The target is an HTH marR-type domain-containing protein from Acinetobacter.

Target sequence: MRCARMFSDEVNTILLPYQLNYSLWQVMFVIQEKQGCTSIEIAEYLNVSKPSIAKRTQILAQLNIVSQVQTEDRRQKKLVLSPSGQKMYLQCAAEIDQFEQQLIQHLNQQEILRSVQVLHQISNALEASKAGTNHE

Starting antibody Fv, numbered sequentially along each chain: VH: EVQLVQSGAEVKKPGESLKISCKGSGYTSLVPIIGWVRQMPGKGLEWMGDIVVDASPAYYSEKFKVQVTISADKSISTAYLQWSSLKASDTAMYYCARLLLSLELSLAYWGQGTLVTVSS VL: DIVMTQTPLSLSVTPGQPASISCRSSQSLDVEGFASRLHWYLQKPGQSPQLLIYEVSKRFEGVPDRFSGSGSGTDFTLKISRVEAEDVGVYYCMQTLTDQYTFGQGTKVEIK

Backbone model:
């Protein structure tokens, strides 16, 4: 948990000149990774409340970083990165990637891959725990 | 030091093709963005579009998107503006400029301009 | 598209006197808690444009402090506290809030 907080603090420093922060960046990242998605999908991916995602997407829409397109299910709006959002994503992603590479440049690649696999297993166990209880 | 050097002036006839270039150097950004701006004789500035110099898709002004093609070659840090069939109304000065996201998409560094004259 | 309207289109100023240029957008450029994407450029005679002010009021590197910008919503102003001979040229405002970046039509500043 301390590592994740320190990482997000460094990412916030990288994002500051662009008037962004880690919370807004996470939404942009999910939209890019899924090549467009609904706010429900973002909330699920990030494990964050729907109202929090709605607030973040409102800010990103006001900044003209995110826009909506209609899906065949008219109840759901698909969020995509606007042209300005795509430019912003590419710039920020490159800087964050460079920071991440500098962090791990002296680490053993096999240990990194093994760590990722362990983290996936922990995440799956946590998801299984949630499936045993349904909280509203 | 950021520098943008554009290709030289062009004199063309209607119907001919043309590709002008903008070569950048001194970049501190990993993913530079180059915009193109038209200035017709005696007129103001018009943003035409821009491109991330990484073979990404170009982004266009609606006015220009069917009239020109914007492209880039990352290996030589060069952006291009291209017409397939020039018209006399394309006679103008064309500037490239470095678009900076950290300065809220302002055009911070400008090339010297390429004068394109299209006449019969 | 957001239309950017500059006034005046031409301004004749005695050296050492102040000058003020207005830029009005057809819709608000405000984003709550964030700086507006409104920028100012100067094109001196025979030269490429140069960035003066970005984000309404921030001076770009090397720009003298006699240049200042202000405004919000739809109304923005560039001020030159004491016009010098080197300030002659055409001033443009520009918005980059939307995907269709637009300039004002320009304000020509002359001495005398």
């Amino acid at each position: 948990m301390r590592c994740a907080r320190m990482f997000s603090d460094e990412v916030n420093t990288i994002l500051l000149p662009y008037q962004l922060n880690y919370s807004l960046w996470q939404v942009m990242f999910v939209i890019q990774e899924k090549q467009g998605c609904t706010s429900i999908e973002i909330a699920e991916y990030l494990n964050v409340s729907k109202p929090s995602i709605a607030k973040r997407t409102q800010i990103l829409a006001q900044l003209n970083i995110v826009s909506q397109v209609q899906t065949e299910d008219r109840r759901q709006k698909k969020l995509v990165l606007s042209p300005s959002g795509q430019k912003m994503y590419l710039q920020c992603a490159a800087e964050i990637d460079q920071f991440e590479q500098q962090l791990i440049q002296h680490l053993n690649q096999q240990e990194i891959l093994r760590s990722v696999q362990v983290l996936h297993q922990i995440s799956n166990a946590l998801e299984a725990s949630k499936a045993g209880t349904n909280h509203e | 030091e950021v520098q943008l050097v554009q290709s030289g002036a062009e004199v063309k006839k209607p119907g001919e093709s043309l590709k002008i270039s903008c070569k950048g150097s001194g970049y501190t950004s990993l993913v530079p963005i180059i915009g193109w701006v038209r200035q017709m004789p005696g007129k103001g500035l018009e943003w035409m579009g821009d491109i991330v110099v990484d073979a990404s898709p170009a982004y266009y002004s609606e006015k220009f998107k069917v009239q020109v093609t914007i492209s880039a070659d990352k290996s030589i840090s060069t952006a291009y503006l291209q017409w397939s069939s020039l018209k006399a109304s394309d006679t103008a000065m064309y500037y490239c400029a470095r678009l900076l996201l950290s300065l809220e998409l302002s055009l911070a560094y400008w090339g010297q301009g390429t004068l394109v004259t299209v006449s019969s | 598209d957001i239309v950017m309207t500059q006034t005046p289109l031409s301004l004749s100023v005695t050296p050492g006197q102040p000058a003020s240029i207005s830029c009005r957008s057809s819709q608000s450029l405000d984003v709550e808690g964030f700086a507006s994407r409104l920028h100012w450029y100067l094109q001196k005679p025979g030269q490429s444009p140069q960035l003066l002010i970005y984000e309404v009021s921030k001076r770009f590197e090397g720009v003298p402090d006699r240049f200042s910008g202000s405004g919000s919503g739809t109304d923005f102003t560039l001020k030159i506290s004491r016009v010098e001979a080197e300030d002659v040229g055409v001033y443009y405002c520009m918005q980059t809030l939307t995907d269709q970046y637009t300039f004002g039509q320009g304000t020509k500043v002359e001495i005398k």

All structures and binding outcomes described here come from computation, not from measurement.

Round 1 makes the heavy-chain substitution S56D in CDR-H2, which keeps predicted binding steady. The serine only grazes target L90, and the aspartate holds no lasting contact, while heavy-chain A55 and P57 settle against that leucine. Heavy-chain D50 loses its packing on target K87, but the small shifts appear to balance. The starting design remains the template, the best design so far.

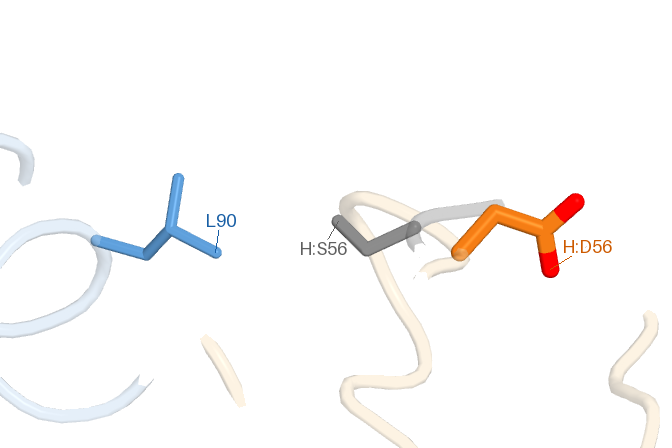
Heavy-chain S56D near target L90, with the old side chain in gray, the new one in orange and the target in blue. These views use one predicted model apiece and draw its polar contacts as dashes; the text follows the consensus of the predictions, so the two can differ.

In round 2, heavy-chain D50Y lowers predicted affinity. In the template, this CDR-H2 aspartate lies against target K87 and forms a salt bridge with it. Tyrosine removes the negative charge and adds a bulky ring, either of which could be responsible. The variant cannot be placed reliably on the target, and D50 is retained.

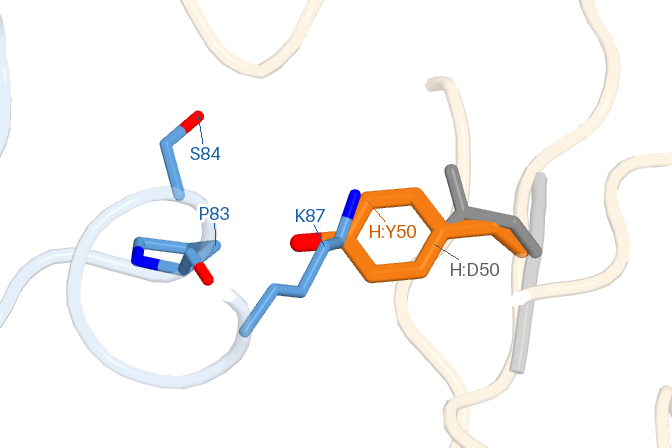
Heavy-chain D50Y laid onto the template's pose, beside target P83, S84 and K87.

The modeled interaction between the target and the light-chain V31G+L97V variant suffers in round 3. V31 in CDR-L1 normally rests on target Q62 and L63, while the backbone of L97 in CDR-L3 hydrogen-bonds to target N64. Glycine has no side chain to pack, and a β-branched valine could disturb that backbone. The variant's pose is uncertain and the two effects cannot be separated, so neither substitution is kept.

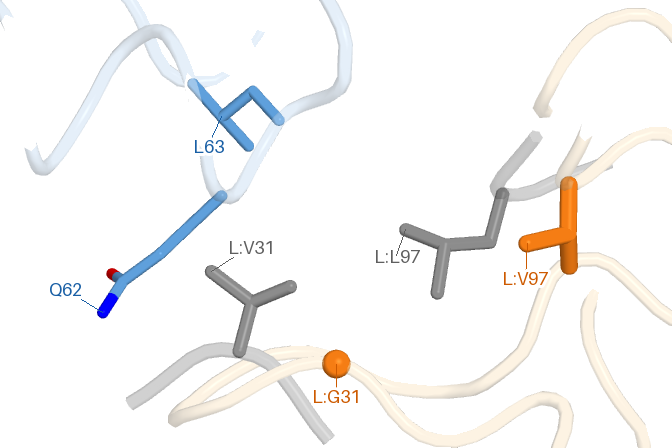
Light-chain V31G+L97V with target Q62 and L63.

When light-chain F34N is modeled in round 4, the complex is destabilized. The CDR-L1 phenylalanine covers target Q19, I59 and L63, whereas the asparagine variant finds no well-defined pose. A small polar amide is probably a poor replacement for an aromatic ring against the two aliphatic side chains. The template keeps F34.

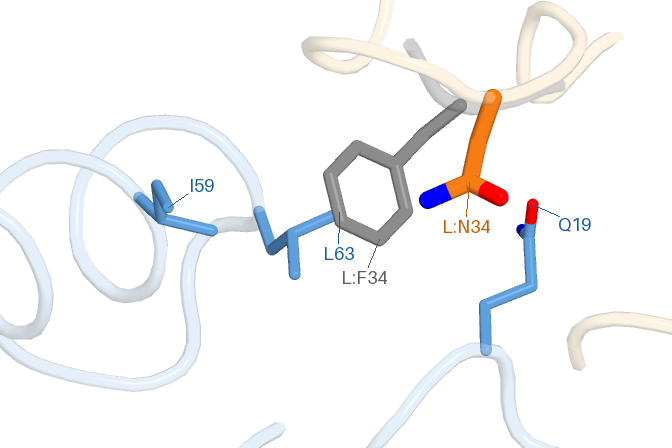
Light-chain F34N superimposed on the template's pose, with target Q19, I59 and L63.

Round 5 moves one residue along, and here light-chain A35H leaves computed binding about level. Alanine and histidine both hydrogen-bond to target Q19 through the backbone, which likely explains why the larger side chain matters so little. The template is unchanged.

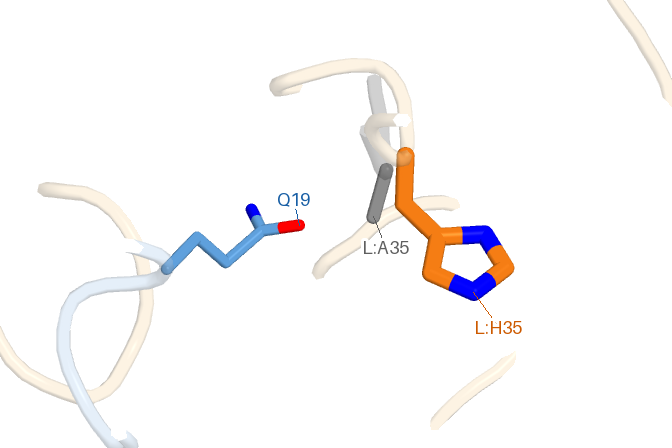
Light-chain A35H beside target Q19.

In round 6, light-chain F34L+D99E reduces the expected affinity. D99 in CDR-L3 hydrogen-bonds to target N64 and S84 and touches target P83. Glutamate keeps the charge, but its extra methylene may misplace the carboxylate. Leucine keeps position 34 hydrophobic but offers target I59 and L63 no broad ring. With no dependable pose for the variant, either change could be at fault, and both are set aside.

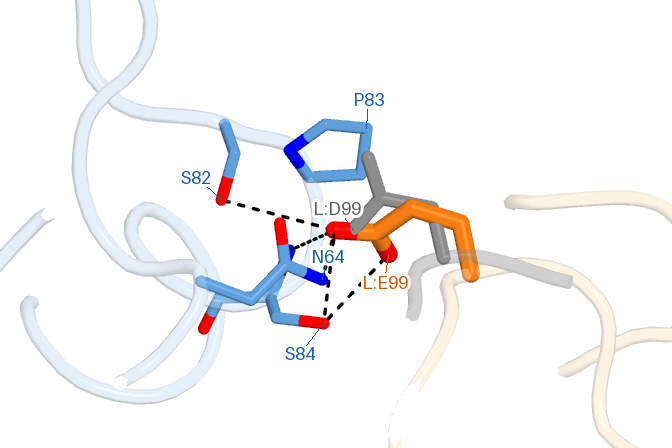
Light-chain D99E with target N64, S82, P83 and S84.

The predicted interaction between the target and the heavy-chain A55K+P57I variant benefits in round 7. Neither original CDR-H2 residue has a stable contact, and both replacements brush target L90. Elsewhere, heavy-chain L30 gains packing on target E95, light-chain D99 gains a hydrogen bond to the backbone of target S84, and heavy-chain D50 loses its packing on target K87. The direct contacts are so light that an adjustment of the loop may contribute, though neither substitution can be credited alone. Both enter the template.

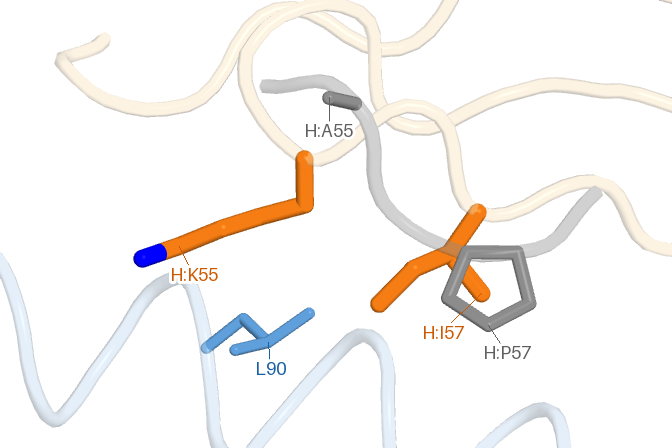
Heavy-chain A55K+P57I near target L90.

When heavy-chain P32L is modeled in round 8, the complex is essentially unaffected. Neither proline nor leucine at this CDR-H1 position keeps contact with the target, so the added hydrophobic surface apparently has no partner. P32 stays.

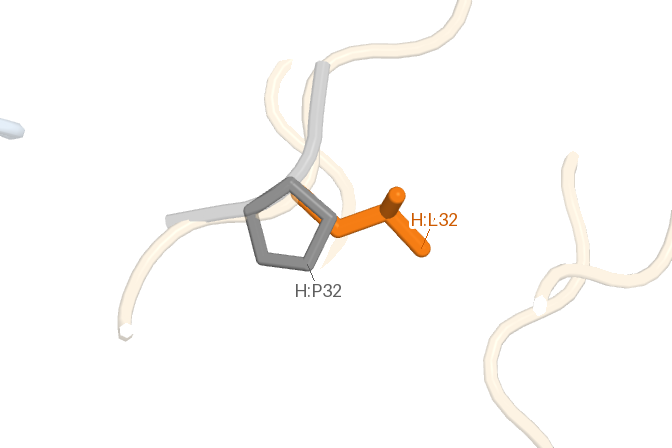
Heavy-chain P32L, with no target residue close enough to be drawn.

In round 9, heavy-chain E104G raises predicted binding. The CDR-H3 glutamate lies against target Q19 and hydrogen-bonds to it, and glycine gives up both contacts. However, light-chain E55 in CDR-L2 now bonds to Q19, and light-chain L97 packs against target L63, although light-chain D99 loses its bond to the backbone of target S84. Removing the glutamate may let the light chain fit more closely while Q19 still has a polar partner. A residue that makes a contact is therefore not always the best occupant of its position. G104 is carried forward.

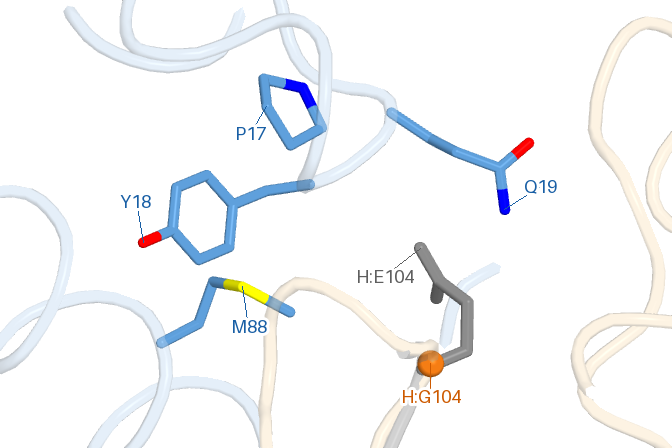
Heavy-chain E104G with target P17, Y18, Q19 and M88.

Round 10 introduces heavy-chain L101P, also in CDR-H3, and it increases the computed affinity. The template's leucine touches target Y18, K87 and M88, and proline keeps these while also reaching target Q91. Heavy-chain L105 gains packing on target S84 and K87, and light-chain D99 recovers its bond to the S84 backbone. Heavy-chain V31 and K55 lose contact with target Q91 and L90, respectively. Because proline restricts the backbone, it may hold the loop in a shape that suits this helical surface. The variant becomes the template.

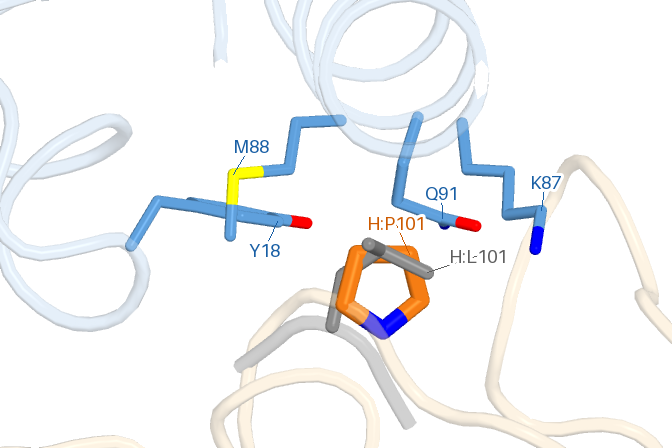
Heavy-chain L101P among target Y18, K87, M88 and Q91.

The modeled interaction between the target and the heavy-chain V31Q variant is little affected in round 11. Both residues at this CDR-H1 position lean on target L90, glutamine presumably through its methylenes. The backbone of heavy-chain L30 gains a hydrogen bond to target Q91, and heavy-chain K55 returns to L90, without evident benefit. The valine is retained.

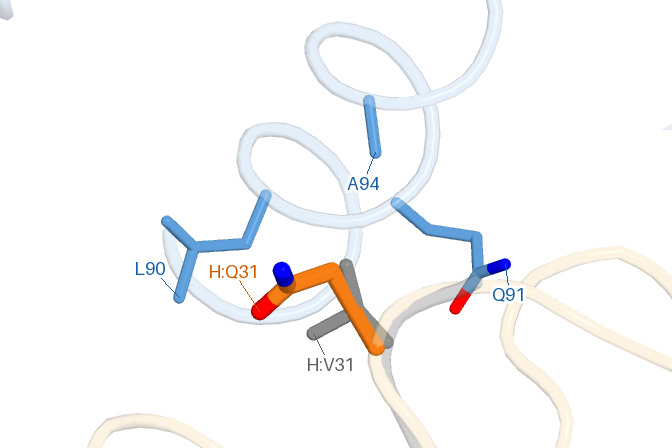
Heavy-chain V31Q with target L90, Q91 and A94.

When light-chain A35N is modeled in round 12, the complex is about as stable as before. Asparagine preserves the backbone hydrogen bond to target Q19, as histidine does, which supports the view that the main chain does the work here. A35 stays in the template.

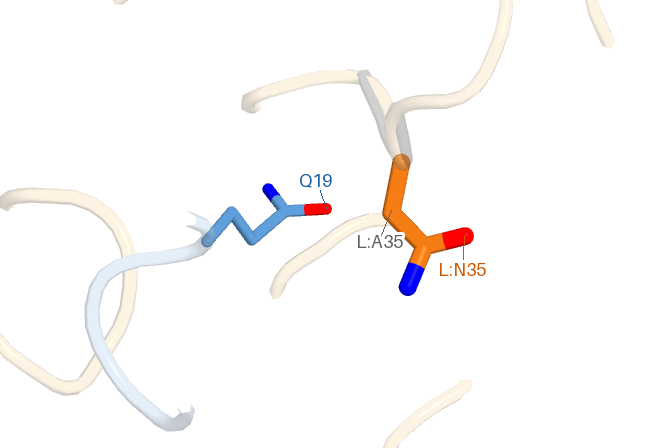
Light-chain A35N beside target Q19.

In round 13, heavy-chain V52I keeps predicted binding steady. Valine and isoleucine both pack against target L90 from CDR-H2, and heavy-chain V31 and K55 pick up contacts with target Q91 and L90, respectively. Valine seems to supply enough hydrophobic surface already, and the substitution is not adopted.

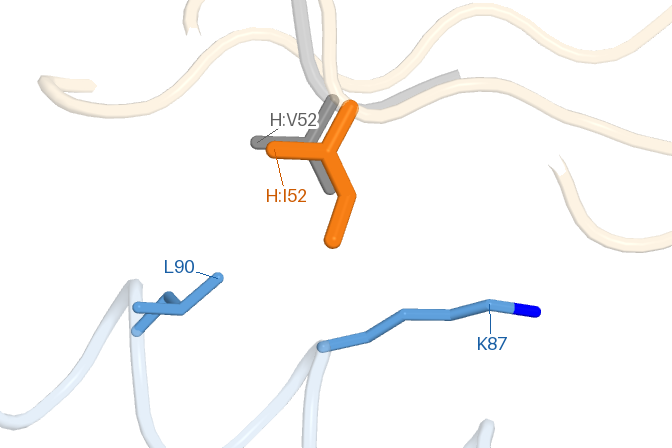
Heavy-chain V52I with target K87 and L90.

Round 14 makes heavy-chain S29L in CDR-H1, which leaves the expected affinity about the same. The serine's hydrogen bond to target Q91 disappears and leucine finds no stable partner, while heavy-chain K55 again meets target L90. The bond may be worth little because water can satisfy the same groups. The template keeps S29.

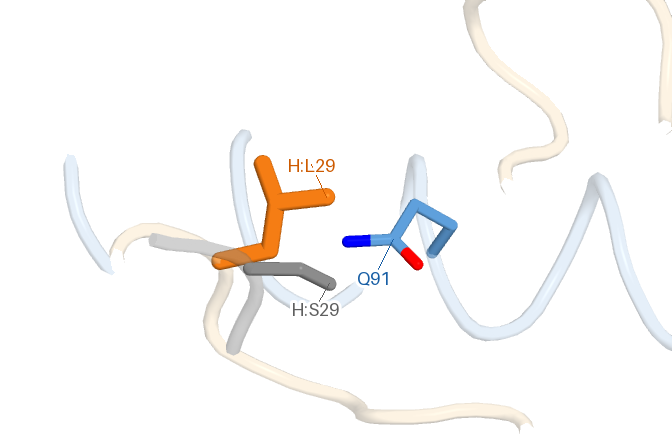
Heavy-chain S29L near target Q91.

In round 15, the predicted interaction between the target and the heavy-chain P101I + light-chain F34I variant suffers greatly. At position 101, isoleucine touches the same target residues as proline, but heavy-chain L105 loses its packing on target S84 and K87. At position 34, isoleucine retains target Q19 and L63 but no longer reaches target I59. Renewed contacts of heavy-chain V31 with target Q91 and heavy-chain K55 with target L90 do not compensate. An altered CDR-H3 shape and the missing aromatic ring are both plausible causes, and neither substitution is kept.

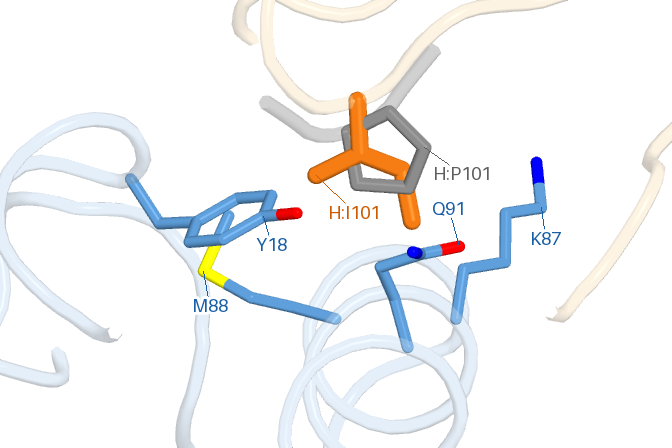
Heavy-chain P101I among target Y18, K87, M88 and Q91.

When heavy-chain S29Y is modeled in round 16, the stability of the complex hardly changes. Tyrosine replaces the hydrogen bond to target Q91 with a glancing contact, again suggesting that this bond is dispensable. The template stands.

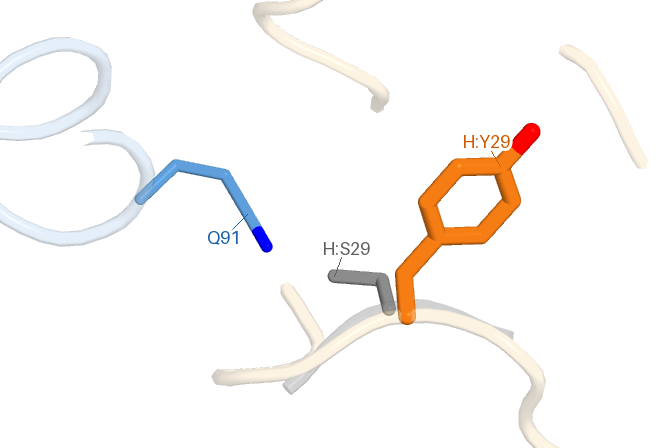
Heavy-chain S29Y near target Q91.

In round 17, heavy-chain V31T + light-chain R37E lowers predicted binding sharply. The CDR-L1 arginine hydrogen-bonds to the backbone of target L63 and lies against target M88. Glutamate, which cannot donate a bond to a backbone carbonyl, bonds to target Q19 instead. Threonine gives up the valine's contact with target L90 and only skims target Q91 and A94. Light-chain D99 also loses its bonds to target S84, and heavy-chain L30 leaves target Q98. Since heavy-chain position 31 tolerates glutamine, the charge reversal is the likelier cause, but it is not tested alone. Both substitutions are discarded.

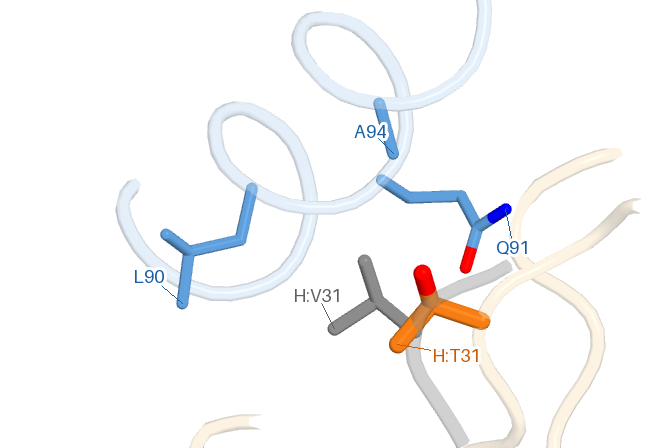
Heavy-chain V31T with target L90, Q91 and A94.

The best design overall is the template from round 10. It carries heavy-chain A55K+P57I+L101P+E104G with an unchanged light chain, has a confidently modeled interface, and is predicted to bind far better than the starting design.

Final sequence: VH: EVQLVQSGAEVKKPGESLKISCKGSGYTSLVPIIGWVRQMPGKGLEWMGDIVVDKSIAYYSEKFKVQVTISADKSISTAYLQWSSLKASDTAMYYCARLLPSLGLSLAYWGQGTLVTVSS VL: DIVMTQTPLSLSVTPGQPASISCRSSQSLDVEGFASRLHWYLQKPGQSPQLLIYEVSKRFEGVPDRFSGSGSGTDFTLKISRVEAEDVGVYYCMQTLTDQYTFGQGTKVEIK

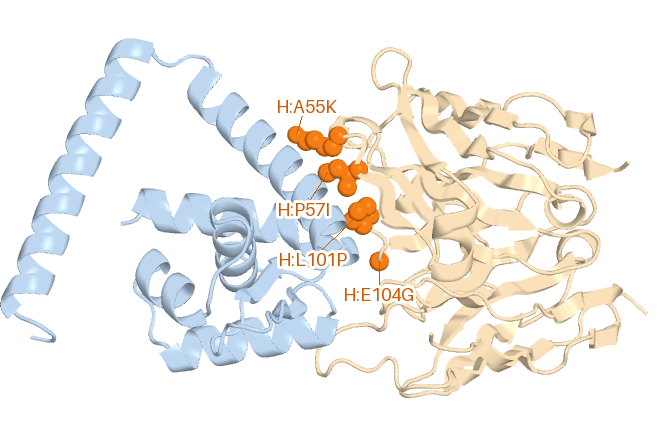
The final complex, with the target in pale blue, the binder in pale orange and the side chains that differ from the start as orange spheres.

The predictions favor a binder that surrounds target K87 and covers the hydrophobic residues nearby. On the heavy chain, this means an aspartate at 50 for the salt bridge, a proline at 101 against target Y18, K87, M88 and Q91, a leucine packed alongside at 105, and a valine or isoleucine at 52 against target L90. Glycine is preferred to glutamate at heavy-chain 104, and K55 and I57 are favored as a pair.

On the light chain, the predictions favor phenylalanine at 34 over target I59 and L63. They also support keeping light-chain V31 and L97 for packing and R37 and D99 for hydrogen bonds, although that evidence comes from paired substitutions. Heavy-chain positions 29, 31, 32 and 56 and light-chain position 35 tolerate the single substitutions tried but gain nothing from them. The changes to avoid are those that replace the acidic partner of target K87 with a bulky neutral residue, remove the aromatic ring from target I59 and L63, or disturb the light-chain hydrogen bonds to target L63, N64 and S84.